Designing a minibinder against plant BUD31 homolog 3

The target was protein BUD31 homolog 3 from flowering plants (Mesangiospermae), possibly a single domain of it. Every structure and effect described here was predicted, and binding was never measured.

Target sequence: MPKIKTSGVKYPDGWELIEPTLSELHSKMREAENDPHDGRRKCEALWPIFKINHQRSRYLYDLYYNRKEISQELYEFCLDQGHADRNLIAKWKKQGYERLCCLRCIQTRDHNFATTCVCRVPKHLREEQVIECVHCGCKGCASGD

Starting design, 73 residues: GGEHEELDKELKEQLDYLIEEAKEEGHENVEEYKDYLYDQANSLYNIFKNFKDSPEEAIAKVMQLILELIKSQ

Here is the predicted structure of the unmutated complex.
Amino acid sequence: MPKIKTSGVKYPDGWELIEPTLSELHSKMREAENDPHDGRRKCEALWPIFKINHQRSRYLYDLYYNRKEISQELYEFCLDQGHADRNLIAKWKKQGYERLCCLRCIQTRDHNFATTCVCRVPKHLREEQVIECVHCGCKGCASGD
Amino acid sequence: GGEHEELDKELKEQLDYLIEEAKEEGHENVEEYKDYLYDQANSLYNIFKNFKDSPEEAIAKVMQLILELIKSQ
């Protein structure tokens, strides 16, 4: 839940244009937080939280870097208020990580191959043709997939 | 900014307590996957700590979600 109601904070120009989308994603995150079990497998119970964190972060990232539709001031305001995951966005700016699904996939202690989840292995280099990230359910997030 | 590399002290203390309570209540298998629970809790905390009203609120939500994972076993 972003902390937007800080006293004395003025909203940057353009906030009204993106606020409906951010509010929708906020509501989806609240639903995922409050009802993690919806008949899915146990490993999938928390996938929506990671998926929504990716979605809101990608929305802001694309608006600023790819579409150039928001100012730096509005972009930084959104990051400071917690509307997106600054650490995940930082990884997207690095070559090879442009589509990273979540930060857990590059956490070294979580993976048999030292540094990466199977969803990070390009399709042509892995034996498994159909995969699901155990953390968020993505079907592959290597660059070039 | 990669993974937040250290587990929050308060979060760890509450997780340790929760796991021991779960074992006492009959969830003895929790020991088999407790490392997964710590990693899950840390990841959730890193997501929530930036937009909950306080670190305490973020930890409380993480604890609720971890308990639900344990109960779903």

The starting binder met the target through its second and third helices and nearby loops. Its Leu44, Ile47, Phe48, Leu65 and Leu69 covered a hydrophobic patch formed by the target's Leu46, Ile49 and Phe50. At one end of the patch, binder Gln40 and Ser43 hydrogen-bonded to target Arg104. At the other, binder Phe51 lay against target Met29 and Arg56, and binder Lys52 formed a salt bridge with target Glu33.

When aspartate 35 to glutamine and phenylalanine 51 to tyrosine were introduced in helix 2, the predicted complex was tighter. Binder Asp35 had no stable contact, and the glutamine only grazed target Arg109. Phe51 had packed against the target's Met1, Pro2, Met29, Arg56 and Gly82, whereas the tyrosine lay on His26 and Met29 and hydrogen-bonded to Glu33. A ring with a hydroxyl may suit this partly polar site, though neither change was tested alone. Both were carried forward.

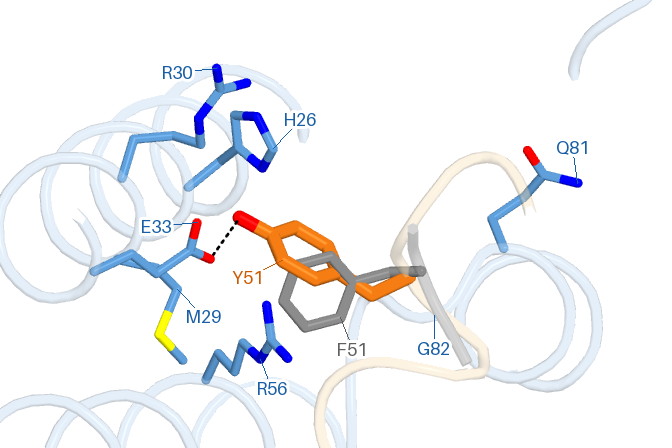
Phenylalanine 51 to tyrosine near target His26, Met29 and Glu33, with the old side chain gray, the new one orange and target residues blue. Each close-up shows one of several predicted models, with close polar atoms joined by dashes; the discussion ignores those that don't recur across predictions.

The leucine 65 to serine variant was predicted to bind the target far worse. In helix 3, the leucine had rested on target Pro36 and Leu46, and with serine the binder could not be placed reliably. Serine may be too short to cover this edge of the hydrophobic patch. The leucine stayed.

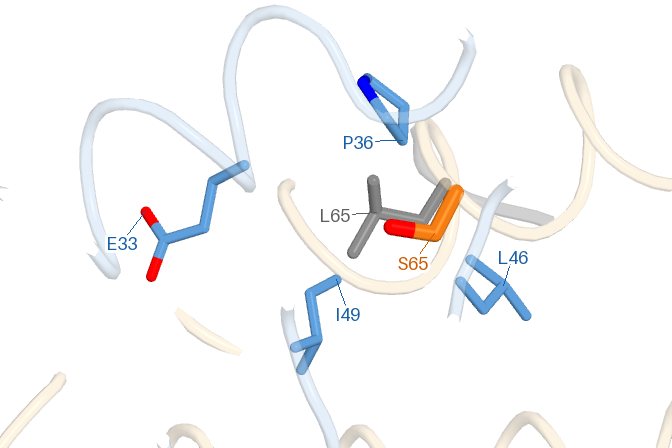
Leucine 65 to serine, with target Glu33, Pro36, Leu46 and Ile49.

Following serine 43 to alanine, lysine 52 to methionine and glutamate 68 to lysine, the target was predicted to be bound better than by the best design so far. Alanine, which favors helices, kept the serine's packing on target Phe50 and Arg104. In the loop after helix 2, methionine gave up the salt bridge to target Glu33 but removed a positive charge from beside target Arg30. In helix 3, Glu68 had packed on target His37, which the lysine only brushed. The gain could not be assigned to any one change, and all three were kept.

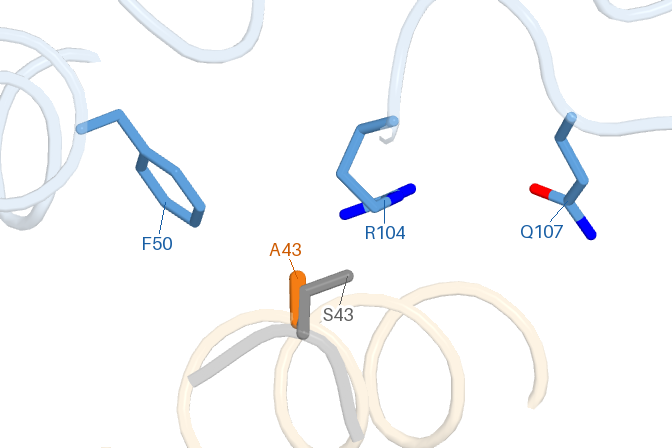
Serine 43 to alanine, with target Phe50, Arg104 and Gln107.

If the binder took on leucine 65 to glutamine, its engagement with the target was expected to be enhanced. Like the leucine in the preceding model, glutamine packed on target Leu46 and Ile49, and its amide added a hydrogen bond to the backbone of target Glu33. Unlike serine, it seemed long enough to cover the patch while also reaching a polar partner. This became the best design so far.

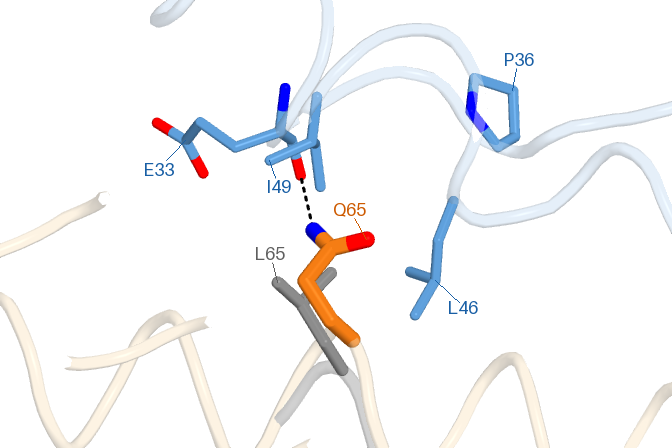
Leucine 65 to glutamine, with target Glu33, Pro36, Leu46 and Ile49.

For the binder in complex with the target, phenylalanine 48 to tyrosine, lysine 61 to asparagine and lysine 68 to arginine were together predicted to reduce affinity sharply. In helix 2, Phe48 had packed on target Met29, Glu33 and Ile49, but tyrosine kept only Glu33, adding a hydrogen bond to it. In helix 3, Asn61 exchanged the lysine's salt bridge with Glu33 for a hydrogen bond and lost target Asn34. Arg68 kept the bonds that Lys68 now made to the backbone of target Glu33 and Asp35, so positions 48 and 61 were the likelier causes. None was kept.

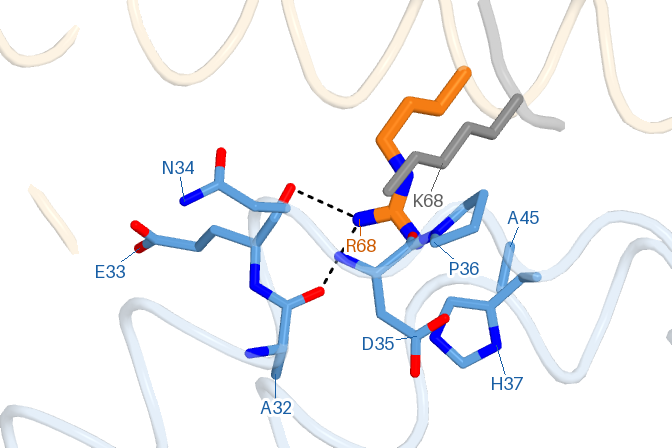
Lysine 68 to arginine, with target residues Ala32 through His37.

When isoleucine 47 to tyrosine, lysine 49 to phenylalanine and aspartate 53 to tyrosine were introduced, the predicted complex was much weaker, with no dependable binding pose. In helix 2, Ile47 had fitted against target Ile49, Phe50 and Asn53, while Lys49 only skimmed target Pro2. The binder's loop residue Asp53 had formed a salt bridge with target Arg30. Crowding at position 47 or loss of that bridge could have been responsible. The design was dropped.

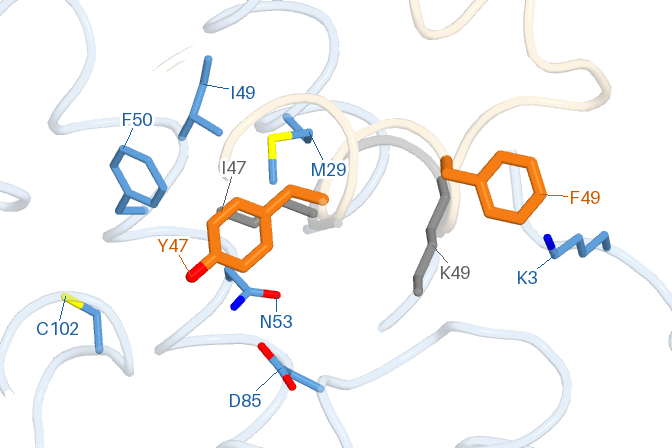
Isoleucine 47 to tyrosine and lysine 49 to phenylalanine, with target Lys3, Ile49, Phe50 and Asn53.

The variant with methionine 52 to tryptophan and serine 54 to tryptophan was computed to bind far worse. In this binder loop, Met52 had lain on target Arg30 and Glu33, and Ser54 had little contact beyond a touch on target Pro2. No reliable pose emerged with the tryptophans, whose bulk may have crowded the target or distorted the loop. Both were discarded.

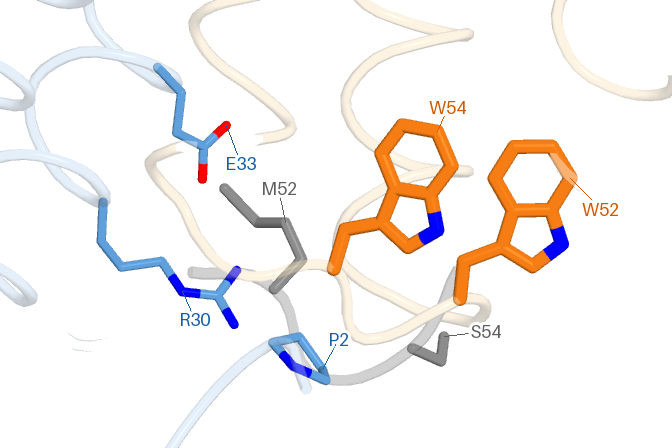
Methionine 52 and serine 54 to tryptophan, laid onto the earlier design's pose, with target Pro2, Arg30 and Glu33.

Following asparagine 46 to leucine, the target was expected to be bound about as well as by the best design so far. Neither side chain at this helix 2 position made a lasting contact, so the added hydrophobic surface apparently had nothing to pack against. The asparagine was retained.

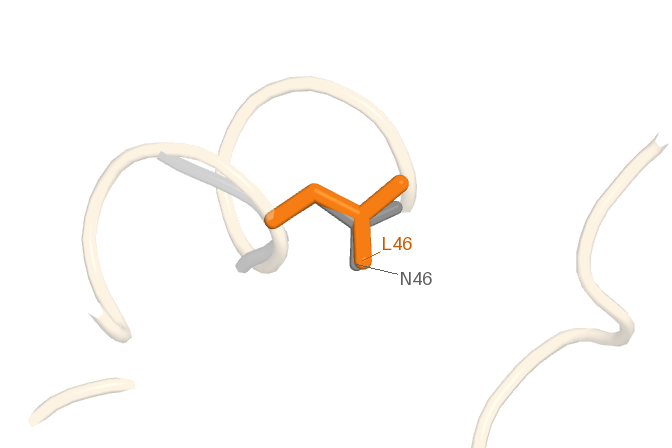
Asparagine 46 to leucine, with no target residue close enough to be drawn.

If the binder took on asparagine 50 to valine and tyrosine 51 to methionine, its engagement was expected to be impaired. At this end of helix 2, valine packed on target Gly82 as asparagine had. Methionine still reached target Met29 and Arg56 but lost the tyrosine's packing and backbone hydrogen bond with target His26. Losing the broad ring was a plausible cause, although the valine could have contributed. Neither was adopted.

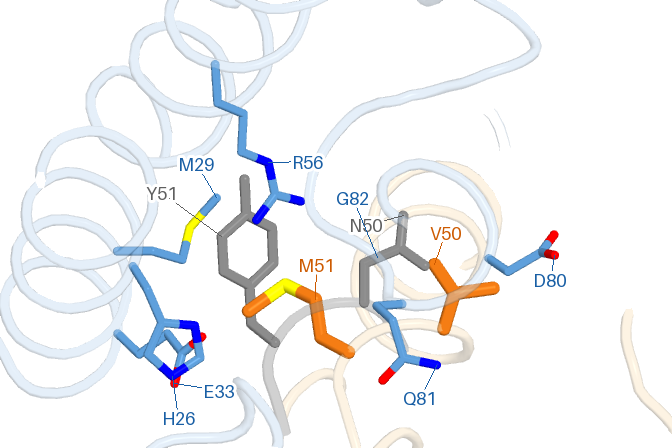
Tyrosine 51 to methionine and asparagine 50 to valine, with target His26, Met29, Arg56 and Gly82.

Made alone, phenylalanine 48 to tyrosine was predicted to be an affinity-reducing change. The tyrosine again hydrogen-bonded to target Glu33 and left target Met29 and Ile49. Binder Ile47 also came away from Ile49, and binder Tyr51 from Met29. The new bond apparently did not repay the lost hydrophobic packing, and Phe48 stayed. The smaller loss than in the earlier triple change suggested that Asn61 or Arg68 had also cost something there.

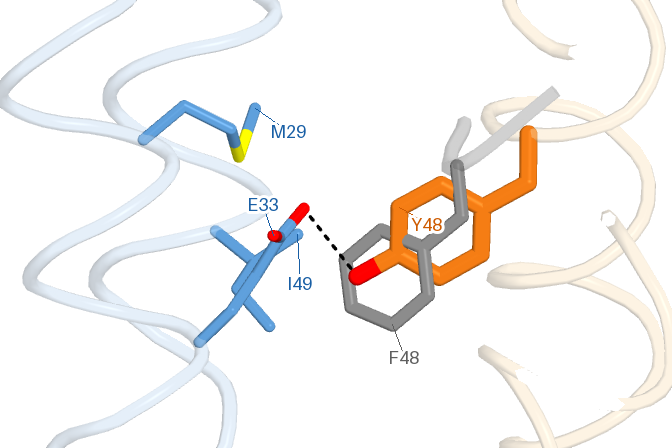
Phenylalanine 48 to tyrosine, with target Met29, Glu33 and Ile49.

When glutamate 5 to asparagine and asparagine 50 to valine were introduced, the modelled complex was weaker. In helix 1, Asn5 hydrogen-bonded to target Gln107, where the glutamate had no steady partner. Val50 stayed on target Gly82 and added a backbone hydrogen bond with target Lys3. However, binder Phe48 lost target Met29, Tyr51 lost its bond to target His26, and Met52 left target Arg30. Valine, branched close to the backbone, may have unsettled the end of helix 2. The pair was set aside.

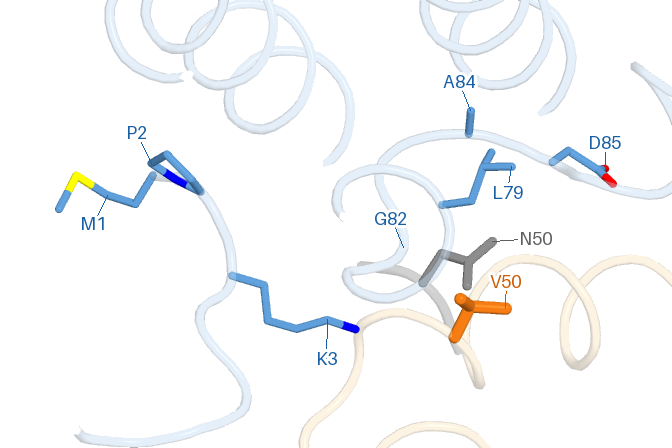
Asparagine 50 to valine, with target Lys3, Gly82 and Asp85.

The variant with aspartate 39 to glutamate, lysine 49 to tyrosine and glutamate 57 to methionine was predicted to bind worse. In helix 2, the longer acid at position 39 moved its salt bridge from target Arg109 to Arg104 and remained near the like charge of target Asp110. Tyr49 was as marginal a contact as the lysine. In helix 3, Met57 lost the glutamate's salt bridge with target Arg30 and found no replacement. The contacts did not single out a cause, and none of the changes was kept.

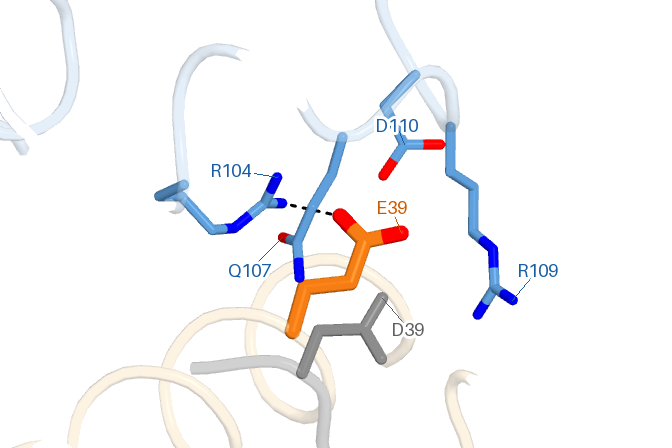
Aspartate 39 to glutamate, with target Arg104, Arg109 and Asp110.

Following tyrosine 51 to leucine, the target was predicted to be bound far worse than by the best design so far. Leucine kept target Arg56 but lost His26 and Met29, and the binder shifted, with its Phe48, Asn50 and Met52 all losing contacts. Together with the methionine result, this suggested that the site needs the reach and flat face of an aromatic ring. Tyr51 remained.

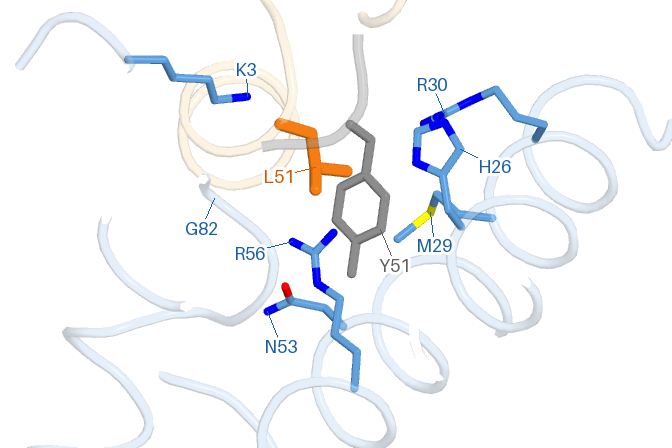
Tyrosine 51 to leucine, with target His26, Met29 and Arg56.

If the binder took on methionine 52 to alanine, its engagement was expected to be preserved. Alanine lost the packing on target Arg30 and Glu33, while binder Tyr51 and Gln64 gained hydrogen bonds to Glu33. The methionine therefore seemed dispensable, but with no gain from removing it, it stayed.

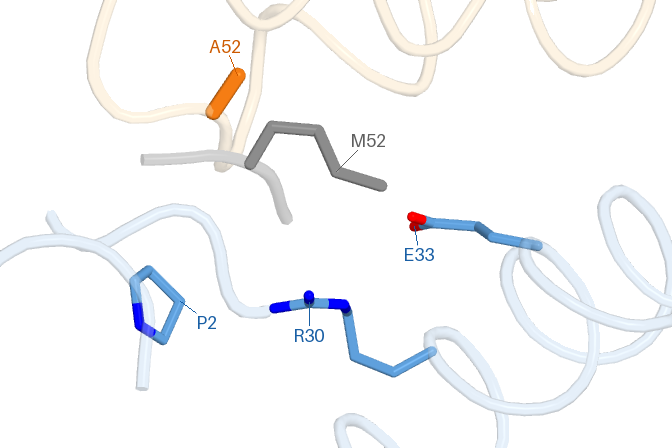
Methionine 52 to alanine, with target Pro2, Arg30 and Glu33.

In combination, lysine 49 to arginine, glutamate 57 to leucine and lysine 68 to glutamate were predicted to be roughly affinity-neutral. Arg49 made no stable contact, Leu57 gave up the salt bridge to target Arg30, and Glu68 lost the lysine's bonds to the target backbone. The binder moved, its Ala43 and Leu44 losing packing on the hydrophobic patch while its Tyr36 met target Gln107 and Arg109. Those new contacts may have offset the losses, so this did not show that the old ones were idle. The best design so far was unchanged.

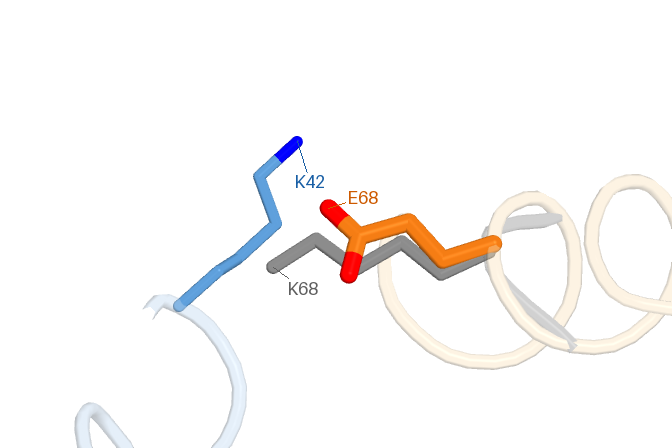
Lysine 68 to glutamate, with the old binder laid onto the new pose and target Lys42 drawn.

When asparagine 50 to isoleucine and lysine 68 to valine were introduced, the predicted complex was much weaker. Isoleucine packed on target Gly82 and Asp85, but binder Phe48, Tyr51 and Met52 lost the same contacts as in the design with Asn5 and Val50. Val68 only grazed target His37, and its side chain could not replace the lysine's hydrogen bonds to the backbone of target Glu33 and Asp35. Either change could have mattered, and both were dropped.

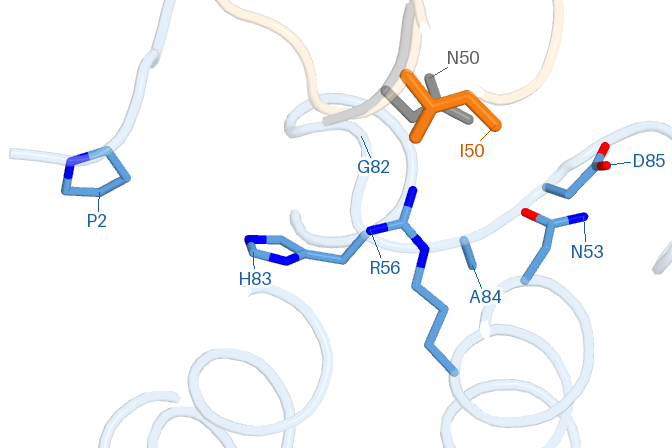
Asparagine 50 to isoleucine, with target Gly82, Ala84 and Asp85.

The variant with tyrosine 36 to glutamate and glutamine 65 to asparagine was predicted to bind better. In helix 2, Tyr36 had only brushed target Arg104, whereas glutamate formed a salt bridge with it. Asn65 kept the glutamine's hydrogen bond to the backbone of target Glu33 and its packing on Leu46 and Ile49, and also packed on Glu33, so the shorter amide apparently still had enough reach. Binder Gln40 gained packing on target Phe50, although Phe48 lost target Met29. The charge pair and the closer fit could both have helped, and both changes were kept.

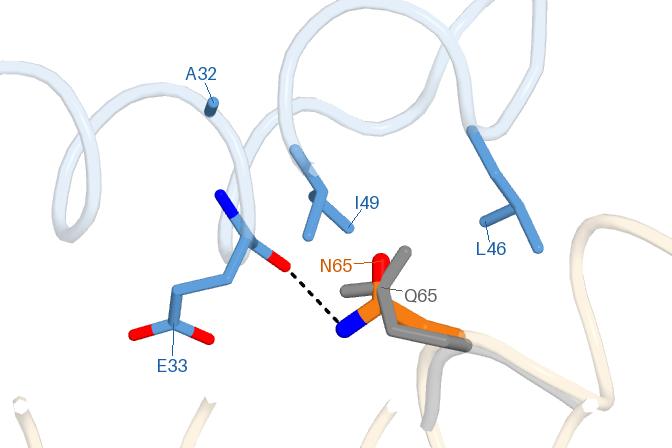
Glutamine 65 to asparagine, with target Ala32, Glu33, Leu46 and Ile49.

That design was the best overall. It had a confidently modelled interface and was predicted to bind far better than the start, from which it differed by Gln35, Glu36, Ala43, Tyr51, Met52, Asn65 and Lys68.

Final design: GGEHEELDKELKEQLDYLIEEAKEEGHENVEEYKQELYDQANALYNIFKNYMDSPEEAIAKVMQNILKLIKSQ

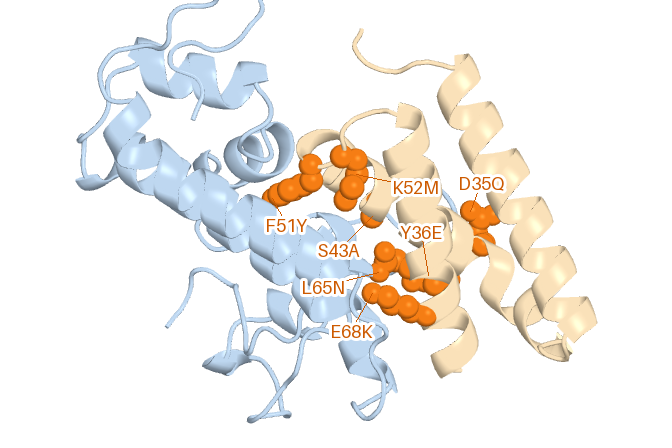
The final complex, with the target pale blue, the binder pale orange and the side chains that differ from the start as orange spheres.

The predictions favored a hydrophobic center, with binder Ala43, Leu44, Ile47, Phe48 and Leu69 covering the target's Leu46, Ile49 and Phe50. Binder position 48 was better as phenylalanine than as tyrosine. Position 51 favored an aromatic ring against target His26, Met29 and Arg56, and position 65 favored an amide that could both pack on the patch and bond to the backbone of target Glu33.

Around that center, the favored design matched the target's polar groups. Binder Glu36 and Gln40 met target Arg104, binder Asp53 and Glu57 met target Arg30, binder Lys61 met target Glu33, and binder Lys68 bonded to the target backbone from Ala32 to Asp35. None of these pairings was tested alone. Binder positions 46 and 52 tolerated leucine and alanine, respectively.

The predictions argued most directly against serine at binder position 65, leucine at 51 and tyrosine at 48. Valine or isoleucine at 50, and added aromatic bulk at 47, 49 or in the loop from 52 to 54, also accompanied weaker predicted binding, though always alongside other changes.